Antibody Fv variants against a DUF6980 family protein

The target was a DUF6980 family protein from Nocardia cyriacigeorgica.

Target sequence: MSKLPHGCEDMSVAVTSEDFPIEYDKQFREYGLRILDGGSSILTISFCPFCGAPLPESKRDAWFDALDALGLEPGDPDIPDDMLTDAWWAGEESGPA

Starting Fv, numbered sequentially along each chain: VH: EVQLVESGGGLVQPGGSLRLSCATSGFTFSILGMSWVRQPPGKALEWLGFIKDEDDGGTTEYSASVKGRFSISRDNSQSILYLQMNTLRAEDSATYYCARSFFTDDFLDYWGQGTSVTVSS VL: DIVMTQSPSSLAVSAGEKVTMSCKSSQSRLSKFEVKNETAWYQQKPGQSPKLLIYWGSRRLSGVPDRFTGSGSGTDFTLTINGVQAEDLAVYYCKQKSGGSTFGGGTKLELK

Computed backbone of the complex, before any changes:
Amino acid sequence: MSKLPHGCEDMSVAVTSEDFPIEYDKQFREYGLRILDGGSSILTISFCPFCGAPLPESKRDAWFDALDALGLEPGDPDIPDDMLTDAWWAGEESGPA
Amino acid sequence: EVQLVESGGGLVQPGGSLRLSCATSGFTFSILGMSWVRQPPGKALEWLGFIKDEDDGGTTEYSASVKGRFSISRDNSQSILYLQMNTLRAEDSATYYCARSFFTDDFLDYWGQGTSVTVSS
Amino acid sequence: DIVMTQSPSSLAVSAGEKVTMSCKSSQSRLSKFEVKNETAWYQQKPGQSPKLLIYWGSRRLSGVPDRFTGSGSGTDFTLTINGVQAEDLAVYYCKQKSGGSTFGGGTKLELK
Repeated sequence: MSKLPHGCEDMSVAVTSEDFPIEYDKQFREYGLRILDGGSSILTISFCPFCGAPLPESKRDAWFDALDALGLEPGDPDIPDDMLTDAWWAGEESGPA
Repeated sequence: EVQLVESGGGLVQPGGSLRLSCATSGFTFSILGMSWVRQPPGKALEWLGFIKDEDDGGTTEYSASVKGRFSISRDNSQSILYLQMNTLRAEDSATYYCARSFFTDDFLDYWGQGTSVTVSS
Repeated sequence: DIVMTQSPSSLAVSAGEKVTMSCKSSQSRLSKFEVKNETAWYQQKPGQSPKLLIYWGSRRLSGVPDRFTGSGSGTDFTLTINGVQAEDLAVYYCKQKSGGSTFGGGTKLELK
């Protein structure tokens, strides 16, 4: 398991539990709640419900900016492996987005 | 070039078992999730299940139609995805596809050409 | 589980026409919340494997022509082809991501 960017133990347990509707997207560094309406909708959250601290900012916009800087488009087979995991952001400070 | 090639299909009797393989190349297999999808002749696509990448523990999820009878596994060192199908029924007859996740959101961007399974007496 | 219902099941159009097809999920939605659209659209030409066209409801995969537009939210989603071409003859499937969703039943597109 990749190291989670938020150090709350309760959150760490929640995102790995099948029974808890909290998800973590490592590629974009996003925490979300599953909407239990029978669809696959996710509501992105900005604060930890267990400790109250702000969660790290989403990297989604930064991901697309990085892709543009490489001259690539989404779905391109040449997208680096690091950008398909958390590696593209995990070794750096929080990006501008 | 990303390639996915299914194999192991064939004729099997009801109640039998069959293991399908999906050989992959052209990408780092271990970092992406994978799905199995089937299509009976002349019918719609049916998602069967998903297996997460190695870093997320390789955990699986199944559709209700196959849960308990089918299991998905992966060999990350060989870059092969597997589908073990047990207790086969006539309604399991279909073309079986493996497919690769684009994002962690499991959008299936590359598909194999499929392997045919026929369950018949 | 989520049932994805597509309509129409088939339609025939002339080249150059605008086509709209619908995909609806079986579950209620929380209309007052803004949530991410996790819907994808796939194209399957005769004798071929499916291809991903649209993800996150409206984003086109690399190489997908501008004439394909995905939209919608909640439980109602659409795929529009503005100016159908002969190579667009296919069955189109919608699906939300894994986690309790299935493919829709498909919409077959034919030329008159």

All structures and outcomes below were predicted by a structural model and, however plausible, have not been checked by experiment.

Variant 1. Heavy Phe102Leu with light Lys36Arg gave a better predicted binder than the starting design and became the reference. In CDR-L1, Arg36 kept lysine's salt bridge to target Glu30 and backbone bond to Ile42. It added a hydrogen bond to target Thr44 and packed against Arg60 despite their like charges, as a flat guanidinium group can. In CDR-H3, Leu102 only grazed target Pro74 and Gly75, where phenylalanine had packed. Arginine's extra contacts may have helped, but neither swap was tested alone.

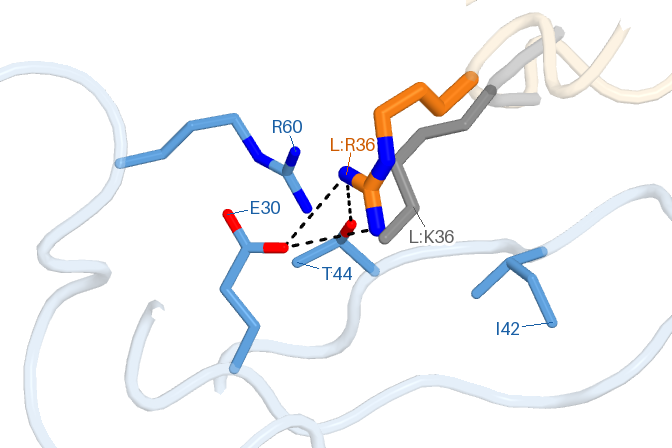
Light Lys36Arg with target Glu30, Ile42, Thr44 and Arg60, showing the old side chain in gray, the new in orange and target residues in blue. Throughout, dashed lines are the polar contacts of just the one model drawn; the description keeps to bonds found in a majority of the models.

Variant 2. Light Ser98Tyr, in CDR-L3, was predicted to be tolerated, with little change. Serine had hardly reached the target, whereas tyrosine packed on target Ile35 and Ser41. Hydrogen bonds from light Gln96 to target Ser40 and from heavy Asp55 to target Met1 disappeared, perhaps cancelling the benefit. The reference stood.

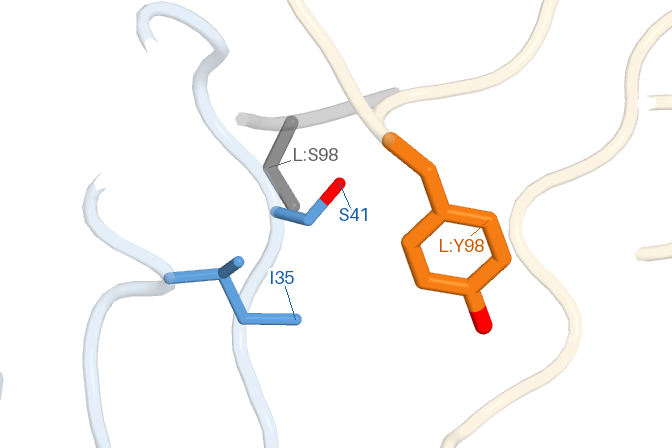
Light Ser98Tyr with target Ile35 and Ser41, the old binder laid onto the new pose.

Variant 3. With heavy Phe103Trp and light Arg36Lys, predicted affinity fell, and both were dropped. In CDR-H3, tryptophan still met target Gln27 and Trp63 but traded Phe28 for Pro74. The restored lysine lost arginine's bonds to target Glu30, Ile42 and Thr44, leaving only an unfavorable proximity to Arg60. Lysine had bridged to Glu30 in the starting design, so the larger ring may have shared the blame.

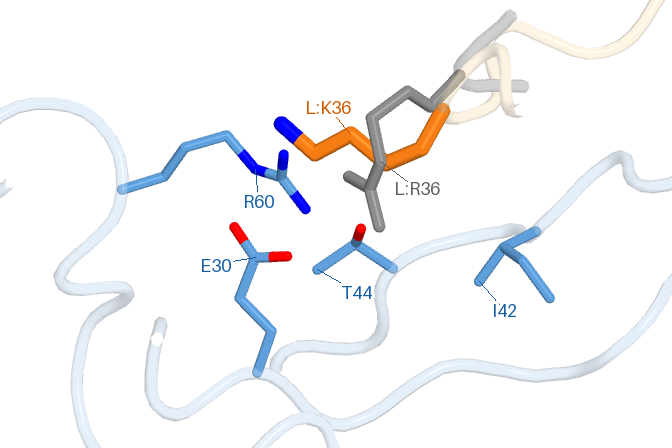
Light Arg36Lys with target Glu30, Ile42, Thr44 and Arg60.

Variant 4. Heavy Asp56Ile/Thr104Val with light Tyr55Val was a predicted loss and was discarded. The model could not place this variant reliably, so only the old contacts offered clues. Heavy Asp56 had formed a salt bridge with target Lys26, heavy Thr104 had hydrogen-bonded to target Asp25, and light Tyr55 had packed on target Pro74. The aliphatic replacements offered no charge, hydroxyl or ring, and any of these absences could have mattered.

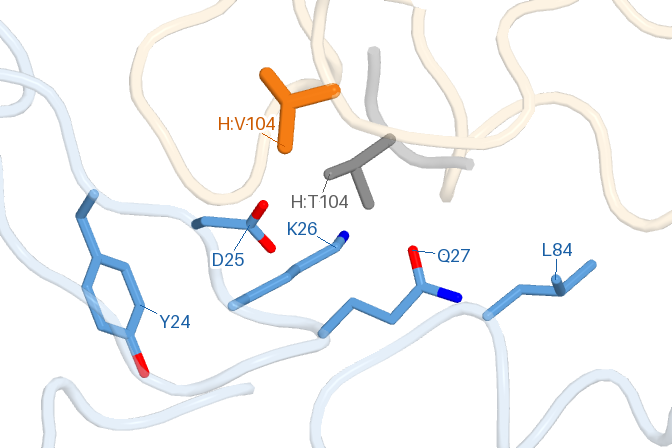
Heavy Thr104Val with target Tyr24, Asp25, Lys26, Gln27 and Leu84.

Variant 5. Heavy Thr28Lys/Asp53Tyr with light Trp56Gln made a far poorer predicted binder and was set aside. Its binding position was also uncertain. Heavy Thr28 had hydrogen-bonded to target Asp81, and heavy Asp53 had paired with target Lys26. Light Trp56, in CDR-L2, had covered target Phe28, Arg60 and Phe64, a broad surface that a smaller, polar glutamine would probably fill poorly. The separate costs remained unknown.

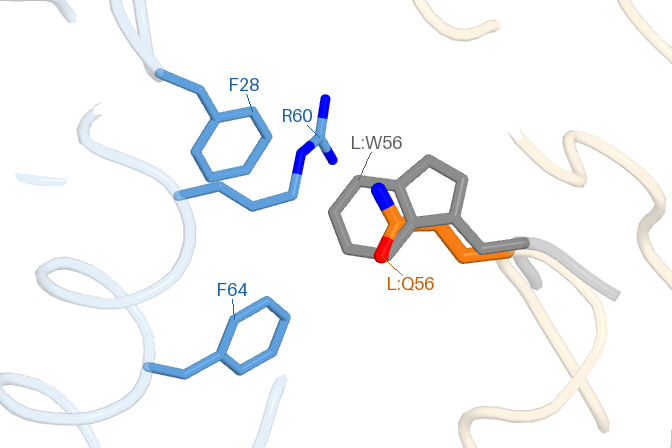
Light Trp56Gln with target Phe28, Arg60 and Phe64, the variant laid onto the earlier design's pose.

Variant 6. Predicted affinity rose with heavy Thr104Arg, which entered the reference. Threonine had hydrogen-bonded to target Asp25 and, through its own backbone, to Gln27, yet arginine only brushed Asp25. The binder shifted: light Lys97 gained packing and a backbone bond with target Ser40, while light Arg36 lost its backbone bond to target Ile42. Heavy Asp105 also moved away from the like charge of target Asp25. The benefit plausibly came from this repositioning.

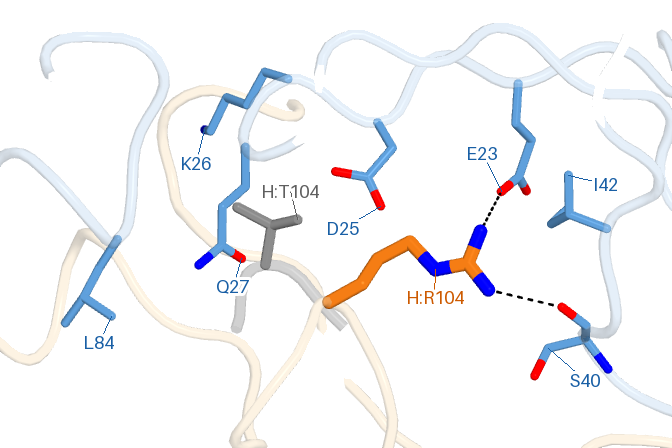
Heavy Thr104Arg with target Glu23, Asp25, Lys26, Gln27, Ser40, Ile42 and Leu84.

Variant 7. Light Val35Arg/Glu38His/Lys97Asn brought a large predicted loss and was not kept. His38 packed on target Ser40, where glutamate had made no lasting contact. However, Arg35 gave up valine's packing on target Ile35, and Asn97 lost lysine's packing and backbone bond with target Ser40. A looser hold on this loop was a likely cause, though no single swap could be blamed.

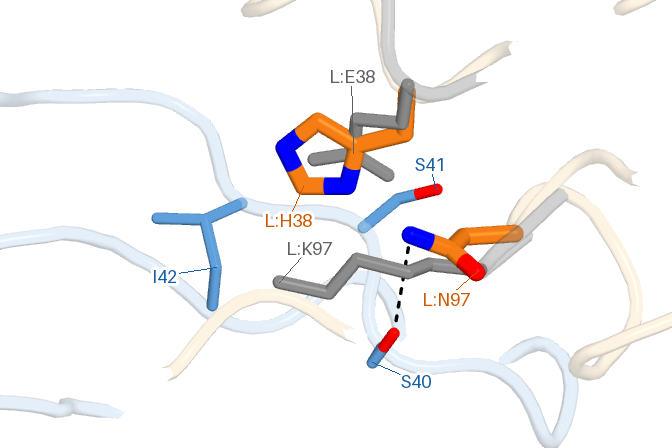
Light Lys97Asn and Glu38His with target Ser40, Ser41 and Ile42.

Variant 8. Heavy Gly33Tyr, in CDR-H1, was predicted to be advantageous and was carried forward. Neither residue touched the target consistently. Heavy Arg104 gained a hydrogen bond to the backbone of target Leu84, while heavy Leu32 stopped packing on that residue. The ring may have acted indirectly by reshaping neighboring loops.

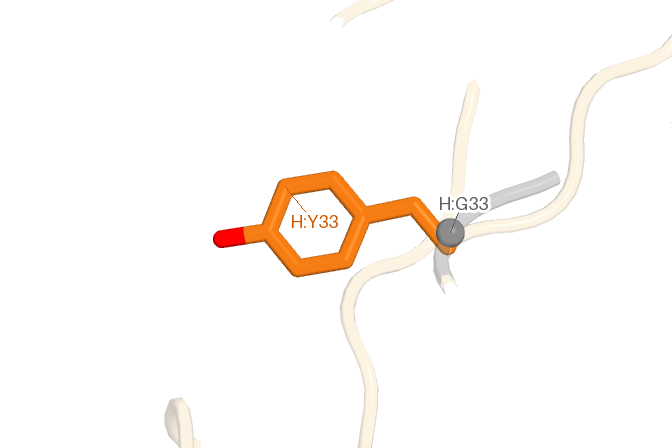
Heavy Gly33Tyr, with no target residue near enough to draw.

Variant 9. Light Ser98Tyr, tried on the updated reference, was predicted to be damaging and was left out. Here serine's backbone had hydrogen-bonded to target Ser41. Tyrosine lost that bond and merely skimmed target Ile42 and Leu43. Unlike in variant 2, the ring found no firm packing to offset its losses, suggesting that its effect depended on the surrounding pose.

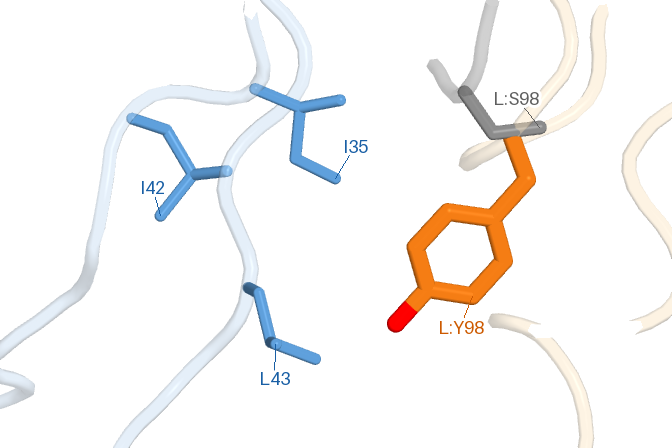
Light Ser98Tyr with target Ile35, Ile42 and Leu43, the old binder laid onto the new pose.

Variant 10. Heavy Thr59Asp, in CDR-H2, left predicted affinity about level, and the reference was retained. Threonine had only grazed target Glu18, and aspartate made no stable contact. Heavy Asp55 stopped packing on target Ser2, but position 59 itself seemed too peripheral to matter much.

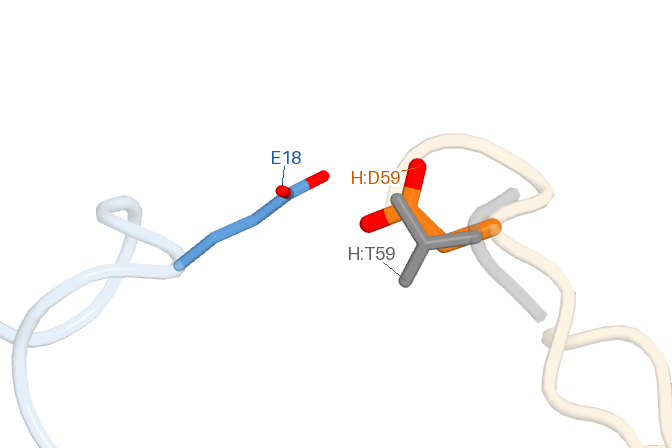
Heavy Thr59Asp with target Glu18.

Variant 11. Predicted affinity fell sharply with heavy Ile31Arg, which was rejected. This CDR-H1 isoleucine had packed against target Asp81, Leu84 and Thr85, and without it the model found no dependable binding position. Although a nearby aspartate might seem to invite arginine, the site apparently needed a compact hydrophobic side chain more than a complementary charge.

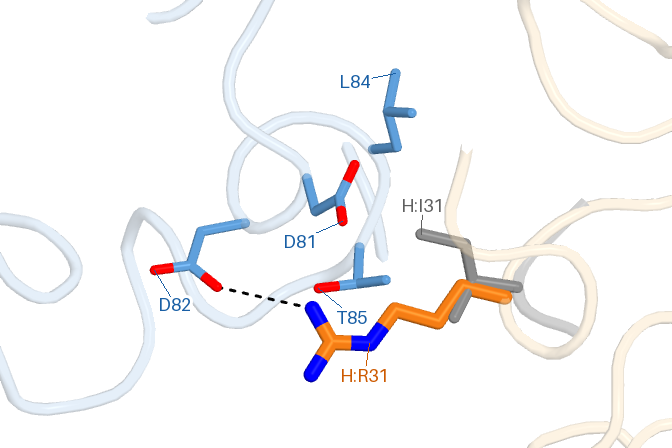
Heavy Ile31Arg with target Asp81, Asp82, Leu84 and Thr85.

Variant 12. Light Ser31Asp/Leu61Phe/Gly100Ala yielded a predicted gain and became the reference. In CDR-L2, Phe61 packed on target Gly75 as leucine had, and a flat ring can lie well against glycine's exposed backbone. Asp31 and Ala100 made no persistent target contact. Heavy Thr28 and Asp56 gained packing on target Asp81 and Lys26, respectively, while light Trp56 and Lys97 lost theirs on target Arg60 and Ser40. These mixed changes did not clearly explain the result.

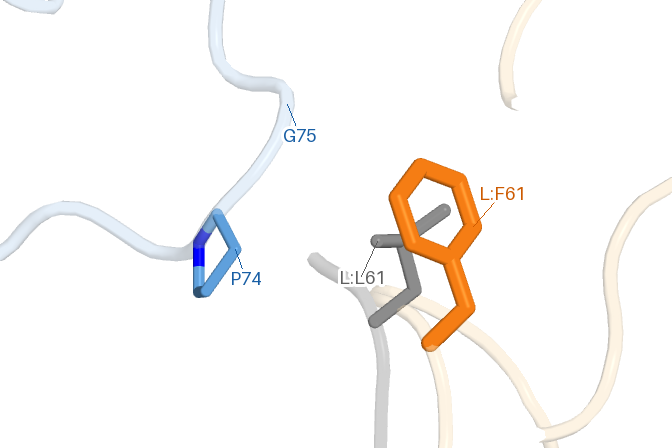
Light Leu61Phe with target Pro74 and Gly75.

Variant 13. Heavy Leu32Arg, in CDR-H1, produced a poorer predicted binder and was not adopted. Both side chains made only glancing contact with target Leu84, and light Glu38 even gained a hydrogen bond to target Ser40. The contacts left the loss unexplained, although a charge beside leucine may have been unwelcome.

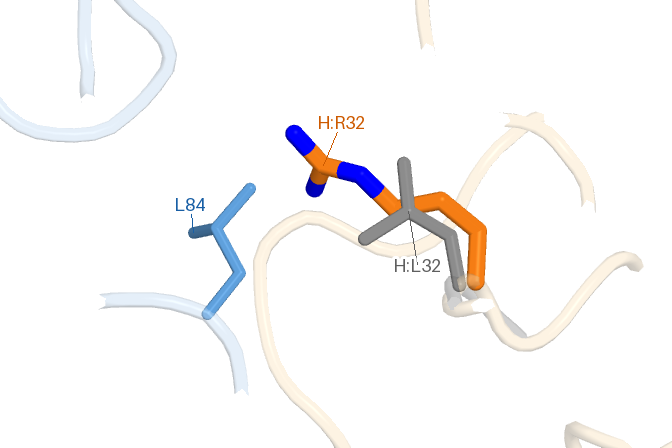
Heavy Leu32Arg with target Leu84.

Variant 14. Light Phe33Gly/Glu38Phe/Ser98Tyr was predicted to be severely damaging, so the reference stayed. Gly33 gave up a faint contact with target Leu43. Phe38 kept the backbone bond to target Ser40 and packed from Ser40 to Ile42, while Tyr98 packed on target Ile35, Leu36 and Gly38. Meanwhile, light Ser26 and Ser28 lost hydrogen bonds to target Asp37, and light Asn37 lost its bond to target Ser41. The added packing may have come at the expense of this polar network.

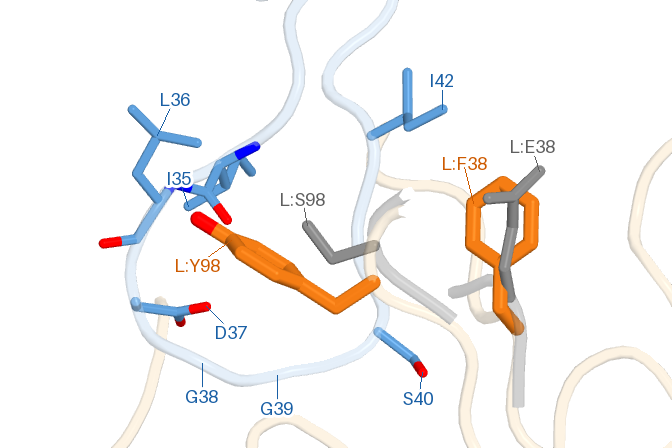
Light Glu38Phe and Ser98Tyr with target Ile35 through Ser40, and Ile42.

Variant 15. Heavy Asp106Gly, in CDR-H3, caused a steep fall in predicted affinity and was abandoned. Neither residue held a target contact. Light Ser25 and Ser26 lost hydrogen bonds to the backbone of target Gly38 and Asp37, though other bonds formed elsewhere. The contacts gave no direct explanation, but aspartate may have supported a loop shape that flexible glycine could not.

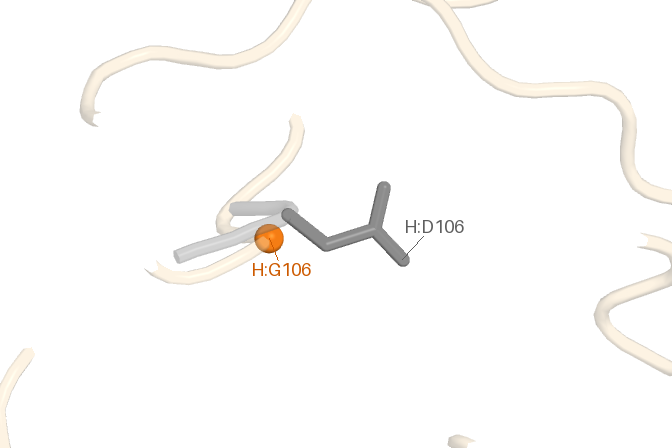
Heavy Asp106Gly, with no target residue within drawing range.

The best design was variant 12, a far better predicted binder than the start, with a confidently modelled interface. It carried heavy Gly33Tyr/Phe102Leu/Thr104Arg and light Ser31Asp/Lys36Arg/Leu61Phe/Gly100Ala.

Final sequence: VH: EVQLVESGGGLVQPGGSLRLSCATSGFTFSILYMSWVRQPPGKALEWLGFIKDEDDGGTTEYSASVKGRFSISRDNSQSILYLQMNTLRAEDSATYYCARSLFRDDFLDYWGQGTSVTVSS VL: DIVMTQSPSSLAVSAGEKVTMSCKSSQSRLDKFEVRNETAWYQQKPGQSPKLLIYWGSRRFSGVPDRFTGSGSGTDFTLTINGVQAEDLAVYYCKQKSGASTFGGGTKLELK

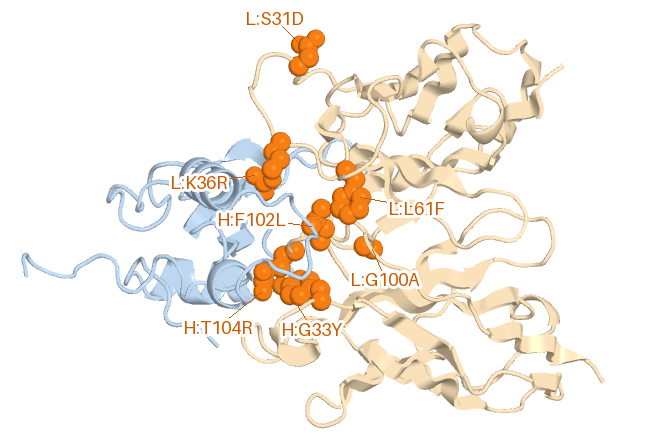
The whole final complex, with the target pale blue, the binder pale orange and side chains that differed from the start as orange spheres.

The predictions favored a compact hydrophobic residue at heavy 31 against target Asp81, Leu84 and Thr85, and arginine at heavy 104, which finally bonded to target Gln27 and the Leu84 backbone. Tyrosine at heavy 33 and aspartate at heavy 106 were preferred to glycine, apparently as supports.

Other preferences rested on combined swaps or retained contacts. Aromatic rings at heavy 103 and light 56 covered target Phe28, Trp63 and Phe64, while heavy Leu102 and light Tyr55 and Phe61 covered target Pro74 and Gly75. Aspartates at heavy 53, 55 and 56 surrounded target Lys26, and light Arg36 paired with target Glu30. Small polar residues at light 25, 26, 28, 37 and 39 hydrogen-bonded along the target loop from Asp37 to Ser41, with light Val35 packing alongside.

The predictions argued against arginine at heavy 31 or 32, against stripping several charged or aromatic contacts at once, and against adding bulky rings, such as tyrosine at light 98, where hydrogen bonds to that target loop were lost in exchange.